Student: A glutamate near the end of our target, a DUF5069 domain-containing protein, sits among arginines from a 74-residue minibinder. What surrounds it?

Target: MATDFRHGDFPRRGREALDGYLWLARVFDKARASRDGTIFDYIYPCPMDRGVFDRWGITSRMFDAALENARTDDEILAWLKARVPESRRDEANRWLLEEKIENLDRQDAEEGVVPA

Starting binder: SEKVRRLLRAFRRLYLRLERRIRHEEEAEARGITVAEAAEEDGTDDDDALGGSPEEYREAMRVLLEEIIAELAA

Structure prediction before any mutation:
Amino acid sequence: MATDFRHGDFPRRGREALDGYLWLARVFDKARASRDGTIFDYIYPCPMDRGVFDRWGITSRMFDAALENARTDDEILAWLKARVPESRRDEANRWLLEEKIENLDRQDAEEGVVPA
Amino acid sequence: SEKVRRLLRAFRRLYLRLERRIRHEEEAEARGITVAEAAEEDGTDDDDALGGSPEEYREAMRVLLEEIIAELAA
């Protein structure tokens, strides 16, 4: 659900998976907050959003258009799965966990996420 | 209270972002590079929270502090 990041809400962690897709929960939260004007000090599409989209083989414009009809995790997941084969999902996941691990850790630390 | 704890977490987030932006401005000045170049070298230009001037972060923190104070007074 899109939230107001100015008032103590955070996007979901980049490591949170929706049916094996890392970053989807986070980018969905940010894209909806951007649409609602509540994104505050976050950026959408940020360079990491674009890097994930590129690996998935979609554009931010396509993702924005999908939000017109996808309001839940299940709806955006269904939209994405129709367009993104598992090999591209896995490529984006590897990029995040191998190339961007320091970014993921910094984001968690800034947002006060306690390692589990 | 739980709301105060969430607001303090948001305040901490802004503080850490402000501190990072200040470091990048100091690095840029010292080396004759742009703030964006300093952020790129630090690996933070890819973060989904890159952006904002120190003034913008300070103003956001002031507003948030006022909200925290109001919540404590309630």
């Amino acid at each position: 659900m899109a939230t107001d990041f100015r008032h103590g809400d955070f996007p979901r962690r980049g490591r949170e998976a929706l049916d094996g897709y890392l970053w989807l929960a986070r980018v969905f939260d940010k894209a909806r907050a951007s649409r609602d004007g509540t994104i505050f000090d976050y950026i959408y599409p940020c360079p990491m959003d674009r890097g994930v989209f590129d690996r998935w083989g979609i554009t931010s414009r396509m993702f924005d258009a999908a939000l017109e009809n996808a309001r839940t995790d299940d709806e955006i997941l269904a939209w994405l799965k129709a367009r993104v084969p598992e090999s591209r999902r896995d490529e984006a996941n590897r990029w995040l966990l191998e190339e961007k691990i320091e970014n993921l850790d910094r984001q968690d630390a800034e947002e006060g996420v306690v390692p589990a | 209270s739980e709301k105060v704890r969430r607001l303090l977490r948001a305040f901490r987030r802004l503080y850490l972002r402000l501190e990072r932006r200040i470091r990048h401005e100091e690095e840029a000045e010292a080396r004759g590079i742009t703030v964006a170049e300093a952020a790129e070298e630090d690996g933070t230009d890819d973060d989904d929270a890159l952006g904002g001037s120190p003034e913008e972060y300070r103003e956001a923190m002031r507003v948030l502090l006022e909200e925290i104070i109001a919540e404590l007074a309630a």

Tutor: That is the target's Glu110. It and the target's Asp41 pair with arginines on binder helix 1, while an acidic binder loop meets the target's Arg26, Lys30, Lys100 and Arg106. All structures here are predicted, and the outcomes are computed from them rather than measured.

Student: What happens on mutating the binder's glutamate 67 to tyrosine, in helix 3?

Tutor: Predicted affinity increases, making this the baseline. Glutamate only grazes the target's His7, whereas tyrosine lies against target Arg6 and His7 and hydrogen-bonds to the latter. Either adding the ring or removing the acid could help.

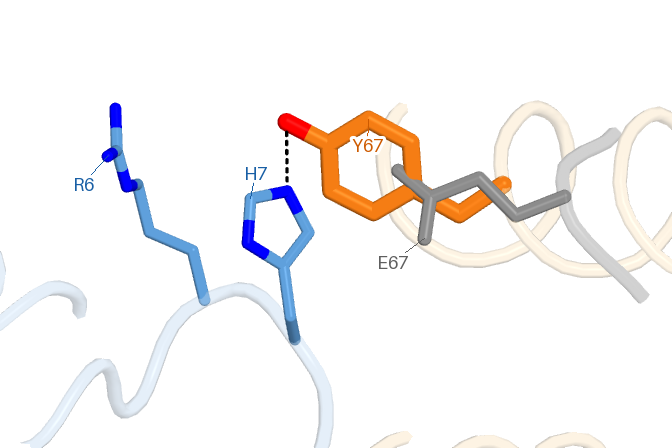
Glutamate 67 to tyrosine beside target Arg6 and His7, with the old side chain gray, the new one orange and target residues blue. Here and below, any dashes link polar atoms that lie close in one sampled model; the discussion ignores those that don't recur across predictions.

Student: And arginine 9 to histidine, aspartate 46 to isoleucine, aspartate 48 to histidine and tyrosine 67 to leucine?

Tutor: That ranks far worse, with no reliable placement. In the baseline loop, Asp46 pairs with target Lys100, and Asp48 with target Arg26 and Lys30. Losing those charges plausibly hurts, though no mutation is isolated.

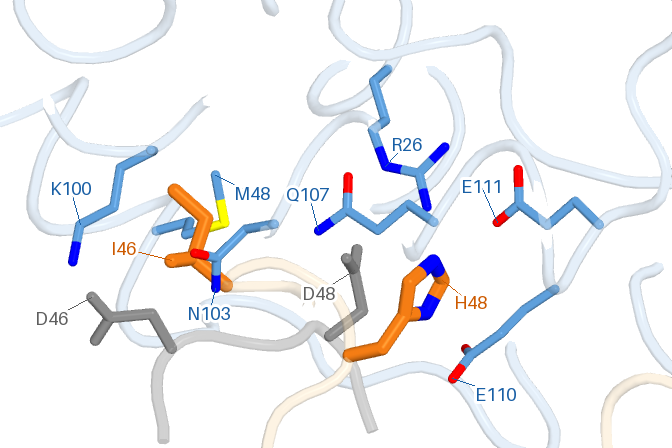
Aspartate 48 to histidine and aspartate 46 to isoleucine, overlaid on the earlier pose near target Arg26, Met48 and Lys100.

Student: What about aspartate 46 to phenylalanine with aspartate 47 to glutamine?

Tutor: It comes out far behind in the prediction, and its position is uncertain. These loop acids normally pair with target Lys100 and Arg106, and neutral replacements cannot form such salt bridges.

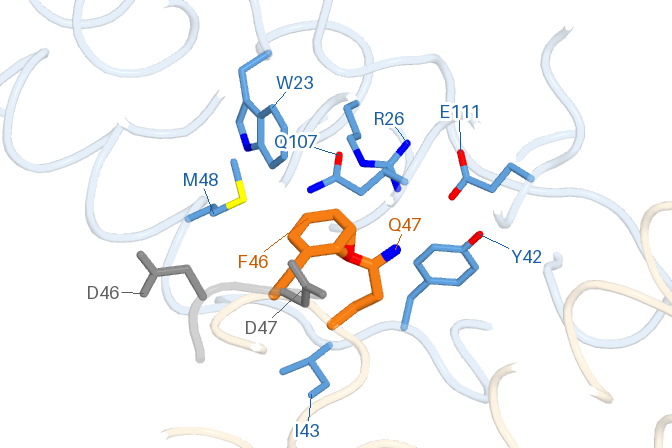
Aspartate 46 to phenylalanine and aspartate 47 to glutamine, with target Trp23, Arg26 and Met48.

Student: In helix 1, arginine 9 to methionine with arginine 13 to tryptophan?

Tutor: The predicted effect is strongly negative, leaving no trustworthy pose. Both arginines rest on target Phe10, with Arg9 bonding to the target's Glu111 backbone and Arg13 pairing with its Asp41. Hydrophobic bulk seems a poor substitute.

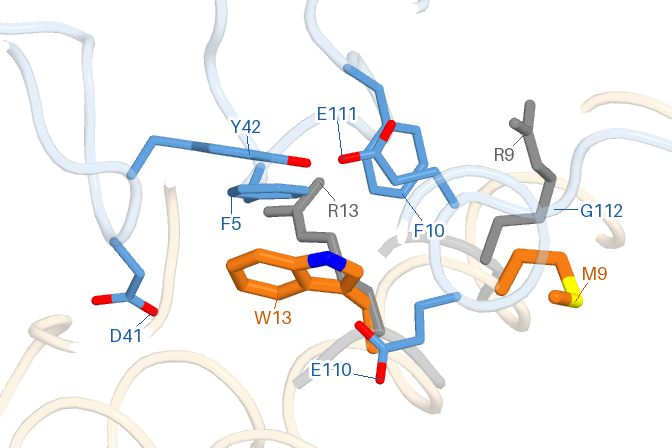
Arginine 9 to methionine and arginine 13 to tryptophan, with target Phe10, Asp41 and Glu111.

Student: Leucine 16 to asparagine alone, in the same helix?

Tutor: By the model, it is far less likely to bind, and no clear pose emerges. Leucine lies against target Glu110, perhaps covering its carbon stem. Asparagine is more polar and also less suited to helices.

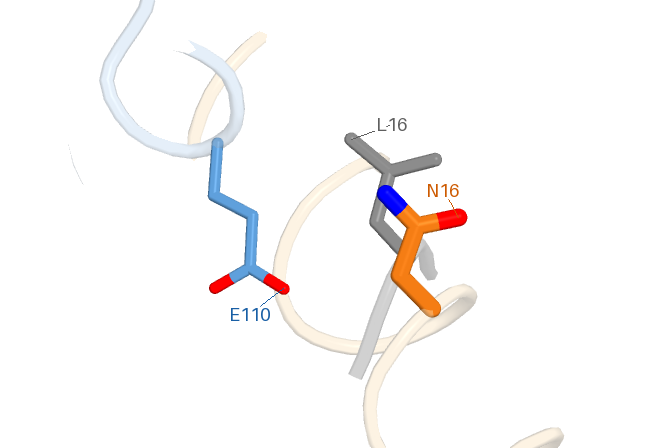
Leucine 16 to asparagine, with target Glu110.

Student: How about arginine 13 to tyrosine and aspartate 46 to tryptophan?

Tutor: Predicted affinity decreases sharply. No dependable pose remains to inspect, but aromatic rings cannot reproduce the salt bridges to target Asp41 and Lys100.

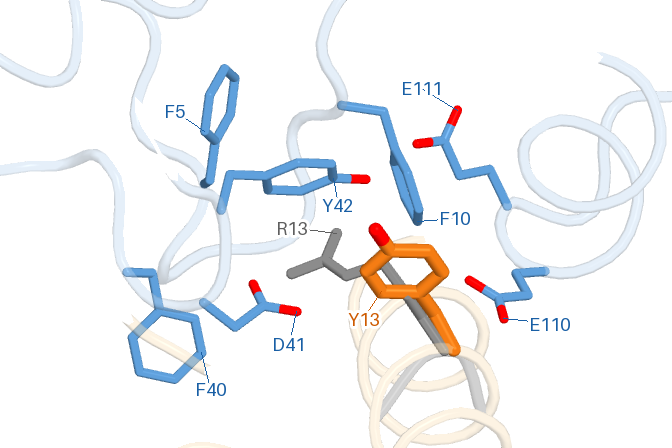
Arginine 13 to tyrosine, overlaid on the earlier pose near target Phe10, Asp41 and Tyr42.

Student: Arginine 9 to aspartate with aspartate 48 to glycine?

Tutor: This round ranks worse. Position 9 lets go of target Phe10 and Glu111, and glycine gives up the bridges to target Arg26 and Lys30. The binder's Asp47 picks up that Arg26, which may cushion the loss.

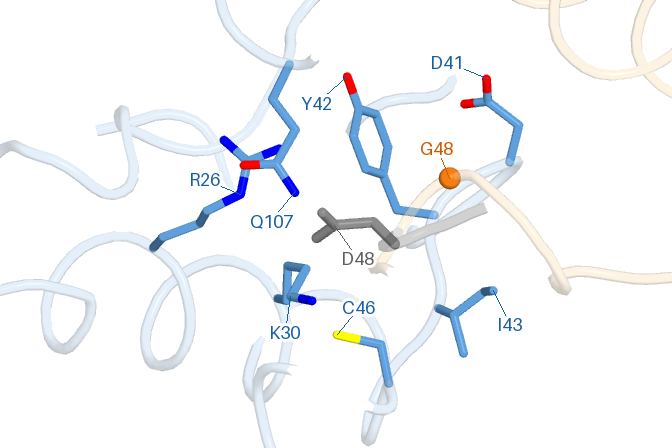
Aspartate 48 to glycine, with target Arg26, Lys30 and Tyr42.

Student: Suppose we combine leucine 7 to valine, aspartate 45 to asparagine, aspartate 48 to arginine and tyrosine 67 to arginine?

Tutor: The design falls far behind in the prediction, without a convincing placement. Arginine at 48 would face the target's positive Arg26 and Lys30, so repulsion is plausible. Packing on target His7 by positions 7 and 67 may suffer too.

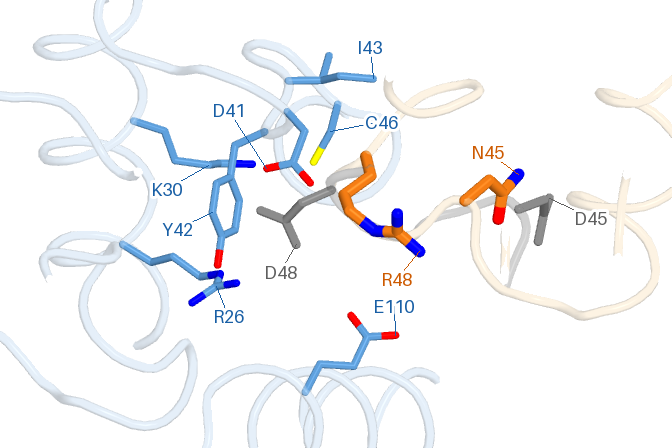
Aspartate 48 to arginine and aspartate 45 to asparagine, with target Arg26 and Lys30.

Student: Arginine 17 to alanine in helix 1, with alanine 49 to leucine in the loop?

Tutor: The predicted effect is negative. Alanine abandons salt bridges to target Asp41 and Glu110 and contact with its Tyr42. Leucine settles against that Asp41, apparently without compensating.

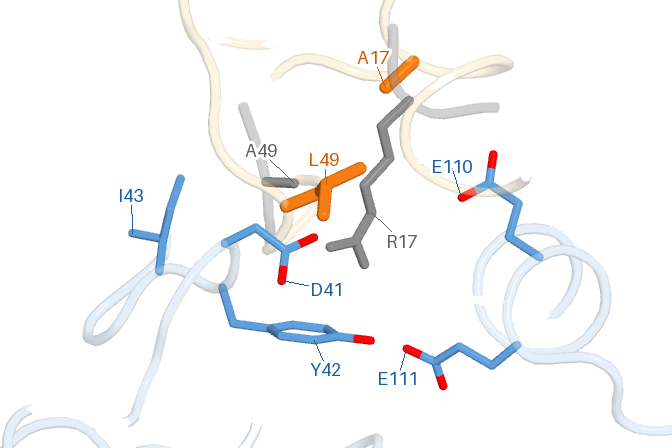
Arginine 17 to alanine and alanine 49 to leucine, with target Asp41, Tyr42 and Glu110.

Student: And arginine 13 to glutamate with arginine 17 to proline?

Tutor: It ranks far worse, and the model cannot place it confidently. Both arginines pair with target Asp41 in the baseline. Glutamate probably repels that acid, and proline may disrupt the helix.

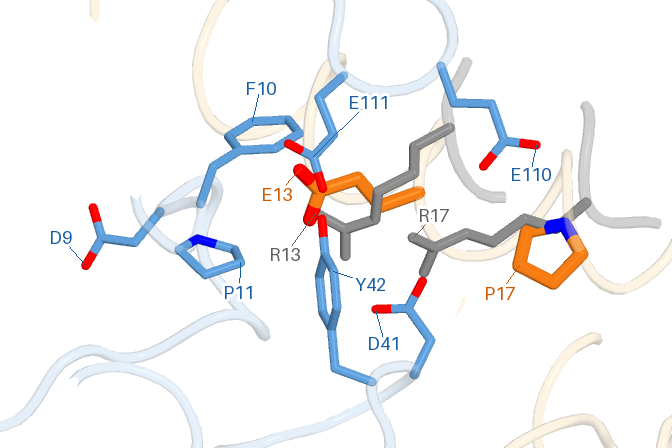
Arginine 13 to glutamate and arginine 17 to proline, overlaid on the earlier pose near target Asp41 and Glu110.

Student: Glutamate 40 to alanine in helix 2, with tyrosine 67 to serine?

Tutor: This comes out ahead in the prediction and becomes the baseline. Position 40 has no lasting target contact either way, and serine drops tyrosine's hold on target Arg6 and His7. The contacts don't explain the gain.

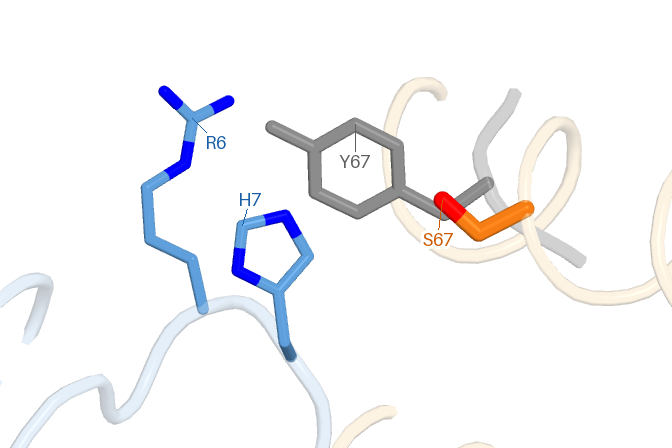
Tyrosine 67 to serine, with target Arg6 and His7.

Student: Then leucine 16 to asparagine with serine 67 to tyrosine?

Tutor: Predicted affinity decreases greatly. Tyrosine regains target His7, but position 16 leaves target Glu110, and the binder's Arg9 and Arg12 lose hydrogen bonds to the nearby target backbone.

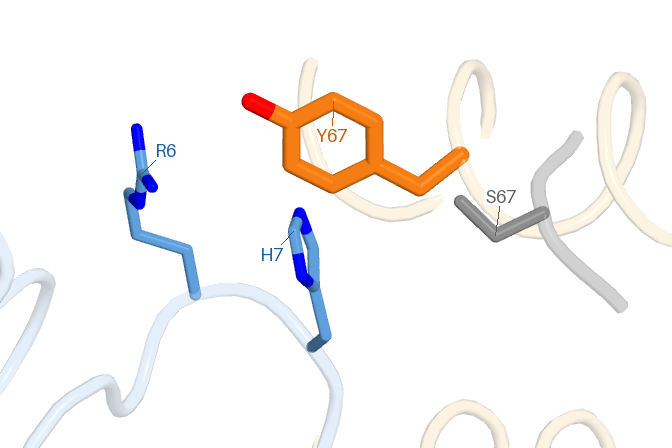
Serine 67 to tyrosine, with target Arg6 and His7.

Student: What of arginine 9 to alanine, leucine 14 to histidine, arginine 17 to lysine and aspartate 47 to phenylalanine?

Tutor: That is less likely to bind, by the model. Alanine and histidine still touch target Phe10 and Phe40, respectively. Lysine keeps target Glu110 but misses Asp41, and phenylalanine forfeits target Asn103 and Arg106. Lost polar contacts may be responsible.

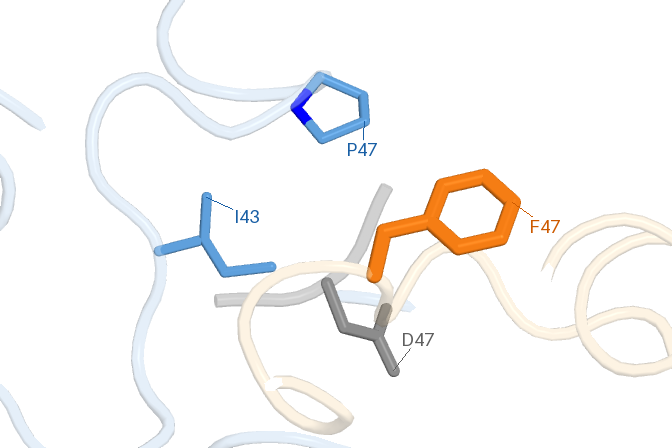
Aspartate 47 to phenylalanine near target Ile43 and Pro47, with the old binder overlaid on the new pose.

Student: And leucine 16 to asparagine by itself on this baseline?

Tutor: The predicted effect is again strongly negative. Its contact with target Glu110 disappears, the binder shifts, and its Leu7 and Arg9 leave target His7 and Phe10. This suggests Leu16 helps seat the whole helix.

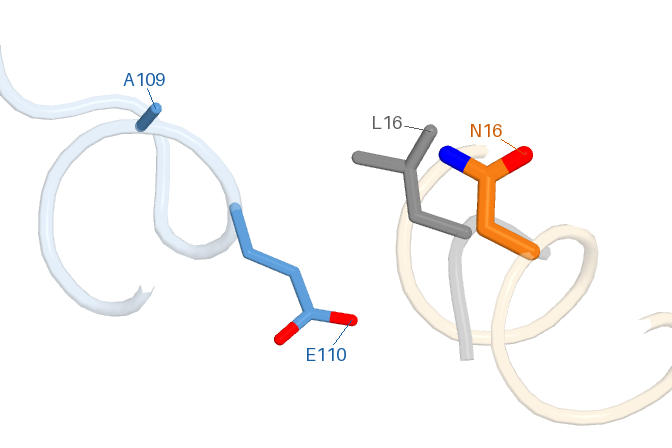
Leucine 16 to asparagine, with target Ala109 and Glu110.

Student: What of arginine 31 to alanine, glutamate 41 to glutamine, aspartate 45 to glycine and leucine 50 to lysine?

Tutor: The combination ranks better, and all are carried forward. In the loop, Lys50 keeps leucine's backbone bond to target Asp41 and adds contact with target Tyr42. A positive charge may suit that acidic neighborhood. The other positions make little or no contact, but credit cannot be separated.

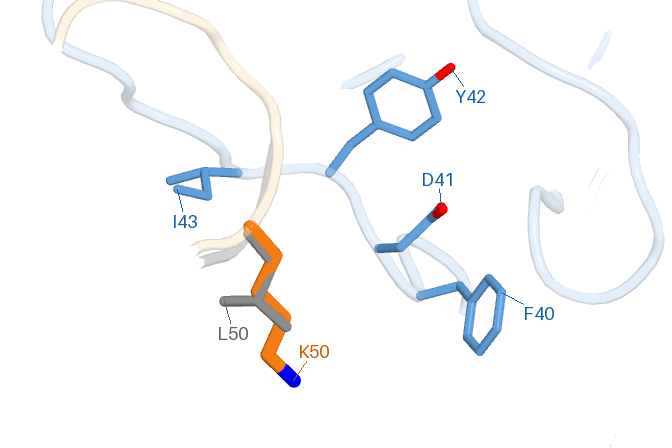
Leucine 50 to lysine, with target Asp41, Tyr42 and Ile43.

Student: Glycine 43 to leucine, in the loop?

Tutor: It comes out behind in the prediction. Its backbone hydrogen bond moves from target Asn103 to Arg106, and binder Thr44 loses contact with that arginine. Glycine may allow a loop shape that leucine resists.

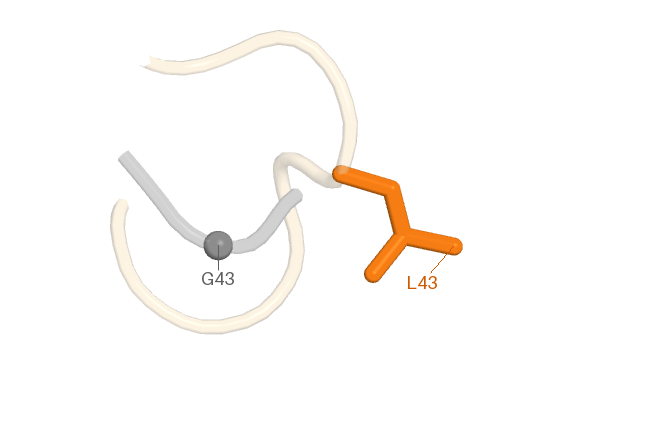
Glycine 43 to leucine, with the old binder overlaid on the new pose.

Student: Threonine 44 to serine with glycine 52 to methionine, also in the loop?

Tutor: The predicted effect is positive, giving a new baseline. Serine preserves contact with target Arg106, methionine newly leans on target Asp41, and binder Arg13 regains target Phe10. Added packing may help, though neither mutation is tested alone.

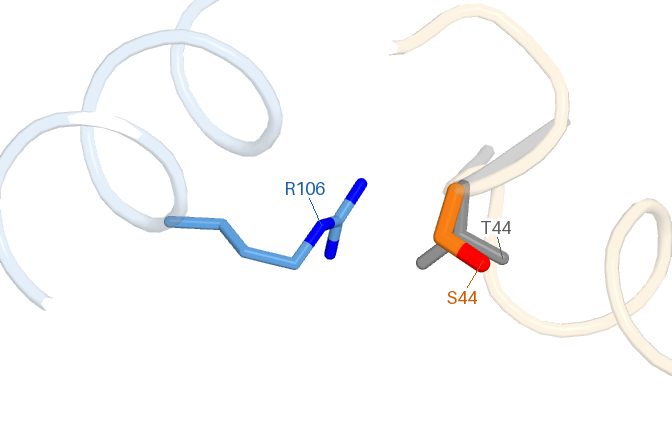
Threonine 44 to serine, with target Arg106.

Student: Leucine 7 to threonine with aspartate 47 to phenylalanine?

Tutor: This ranks far worse. Threonine loses target His7, while phenylalanine trades polar bonds with target Asn103 and Arg106 for contact with its Pro47. Binder Gly43 and Asp46 also lose backbone bonds, suggesting a disturbed loop.

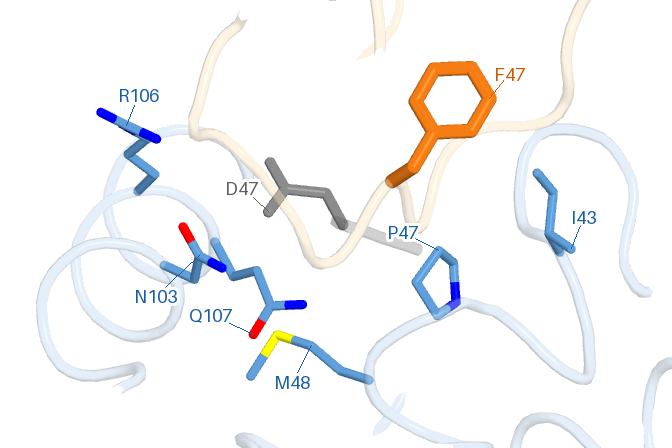
Aspartate 47 to phenylalanine, with target Pro47, Asn103 and Arg106.

Student: Which design is best overall?

Tutor: The baseline carrying Ala31, Ala40, Gln41, Ser44, Gly45, Lys50, Met52 and Ser67. It ranks far better than the start, with a confidently predicted interface.

Final binder: SEKVRRLLRAFRRLYLRLERRIRHEEEAEAAGITVAEAAAQDGSGDDDAKGMSPEEYREAMRVLLESIIAELAA

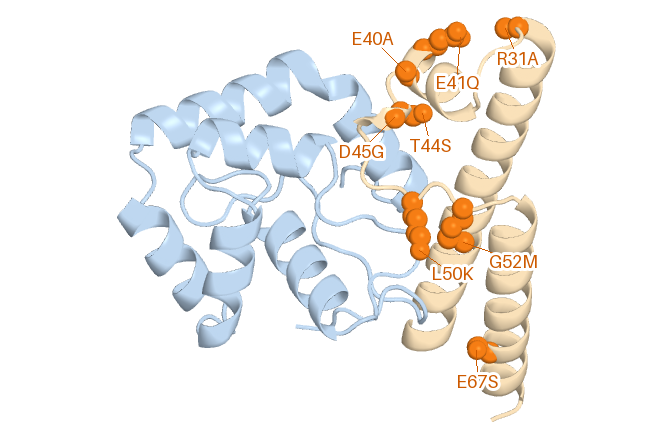
The final complex, with the target pale blue, the binder pale orange and side chains differing from the start as orange spheres.

Student: So what does this target want from a binder?

Tutor: The predictions favor a helix with arginines at 9, 13 and 17 facing the target's Phe10, Asp41, Glu110 and Glu111, plus leucine at 16 against that Glu110. They favor a loop with glycine at 43 and aspartates at 46, 47 and 48 meeting the target's arginines and lysines, with Lys50 and Met52 beside its Asp41. Of these, only Leu16 and Gly43 are tested singly. Position 67 need not touch the target.

They argue against asparagine at 16, leucine at 43, and swapping the paired charges for aromatic, small neutral or oppositely charged side chains.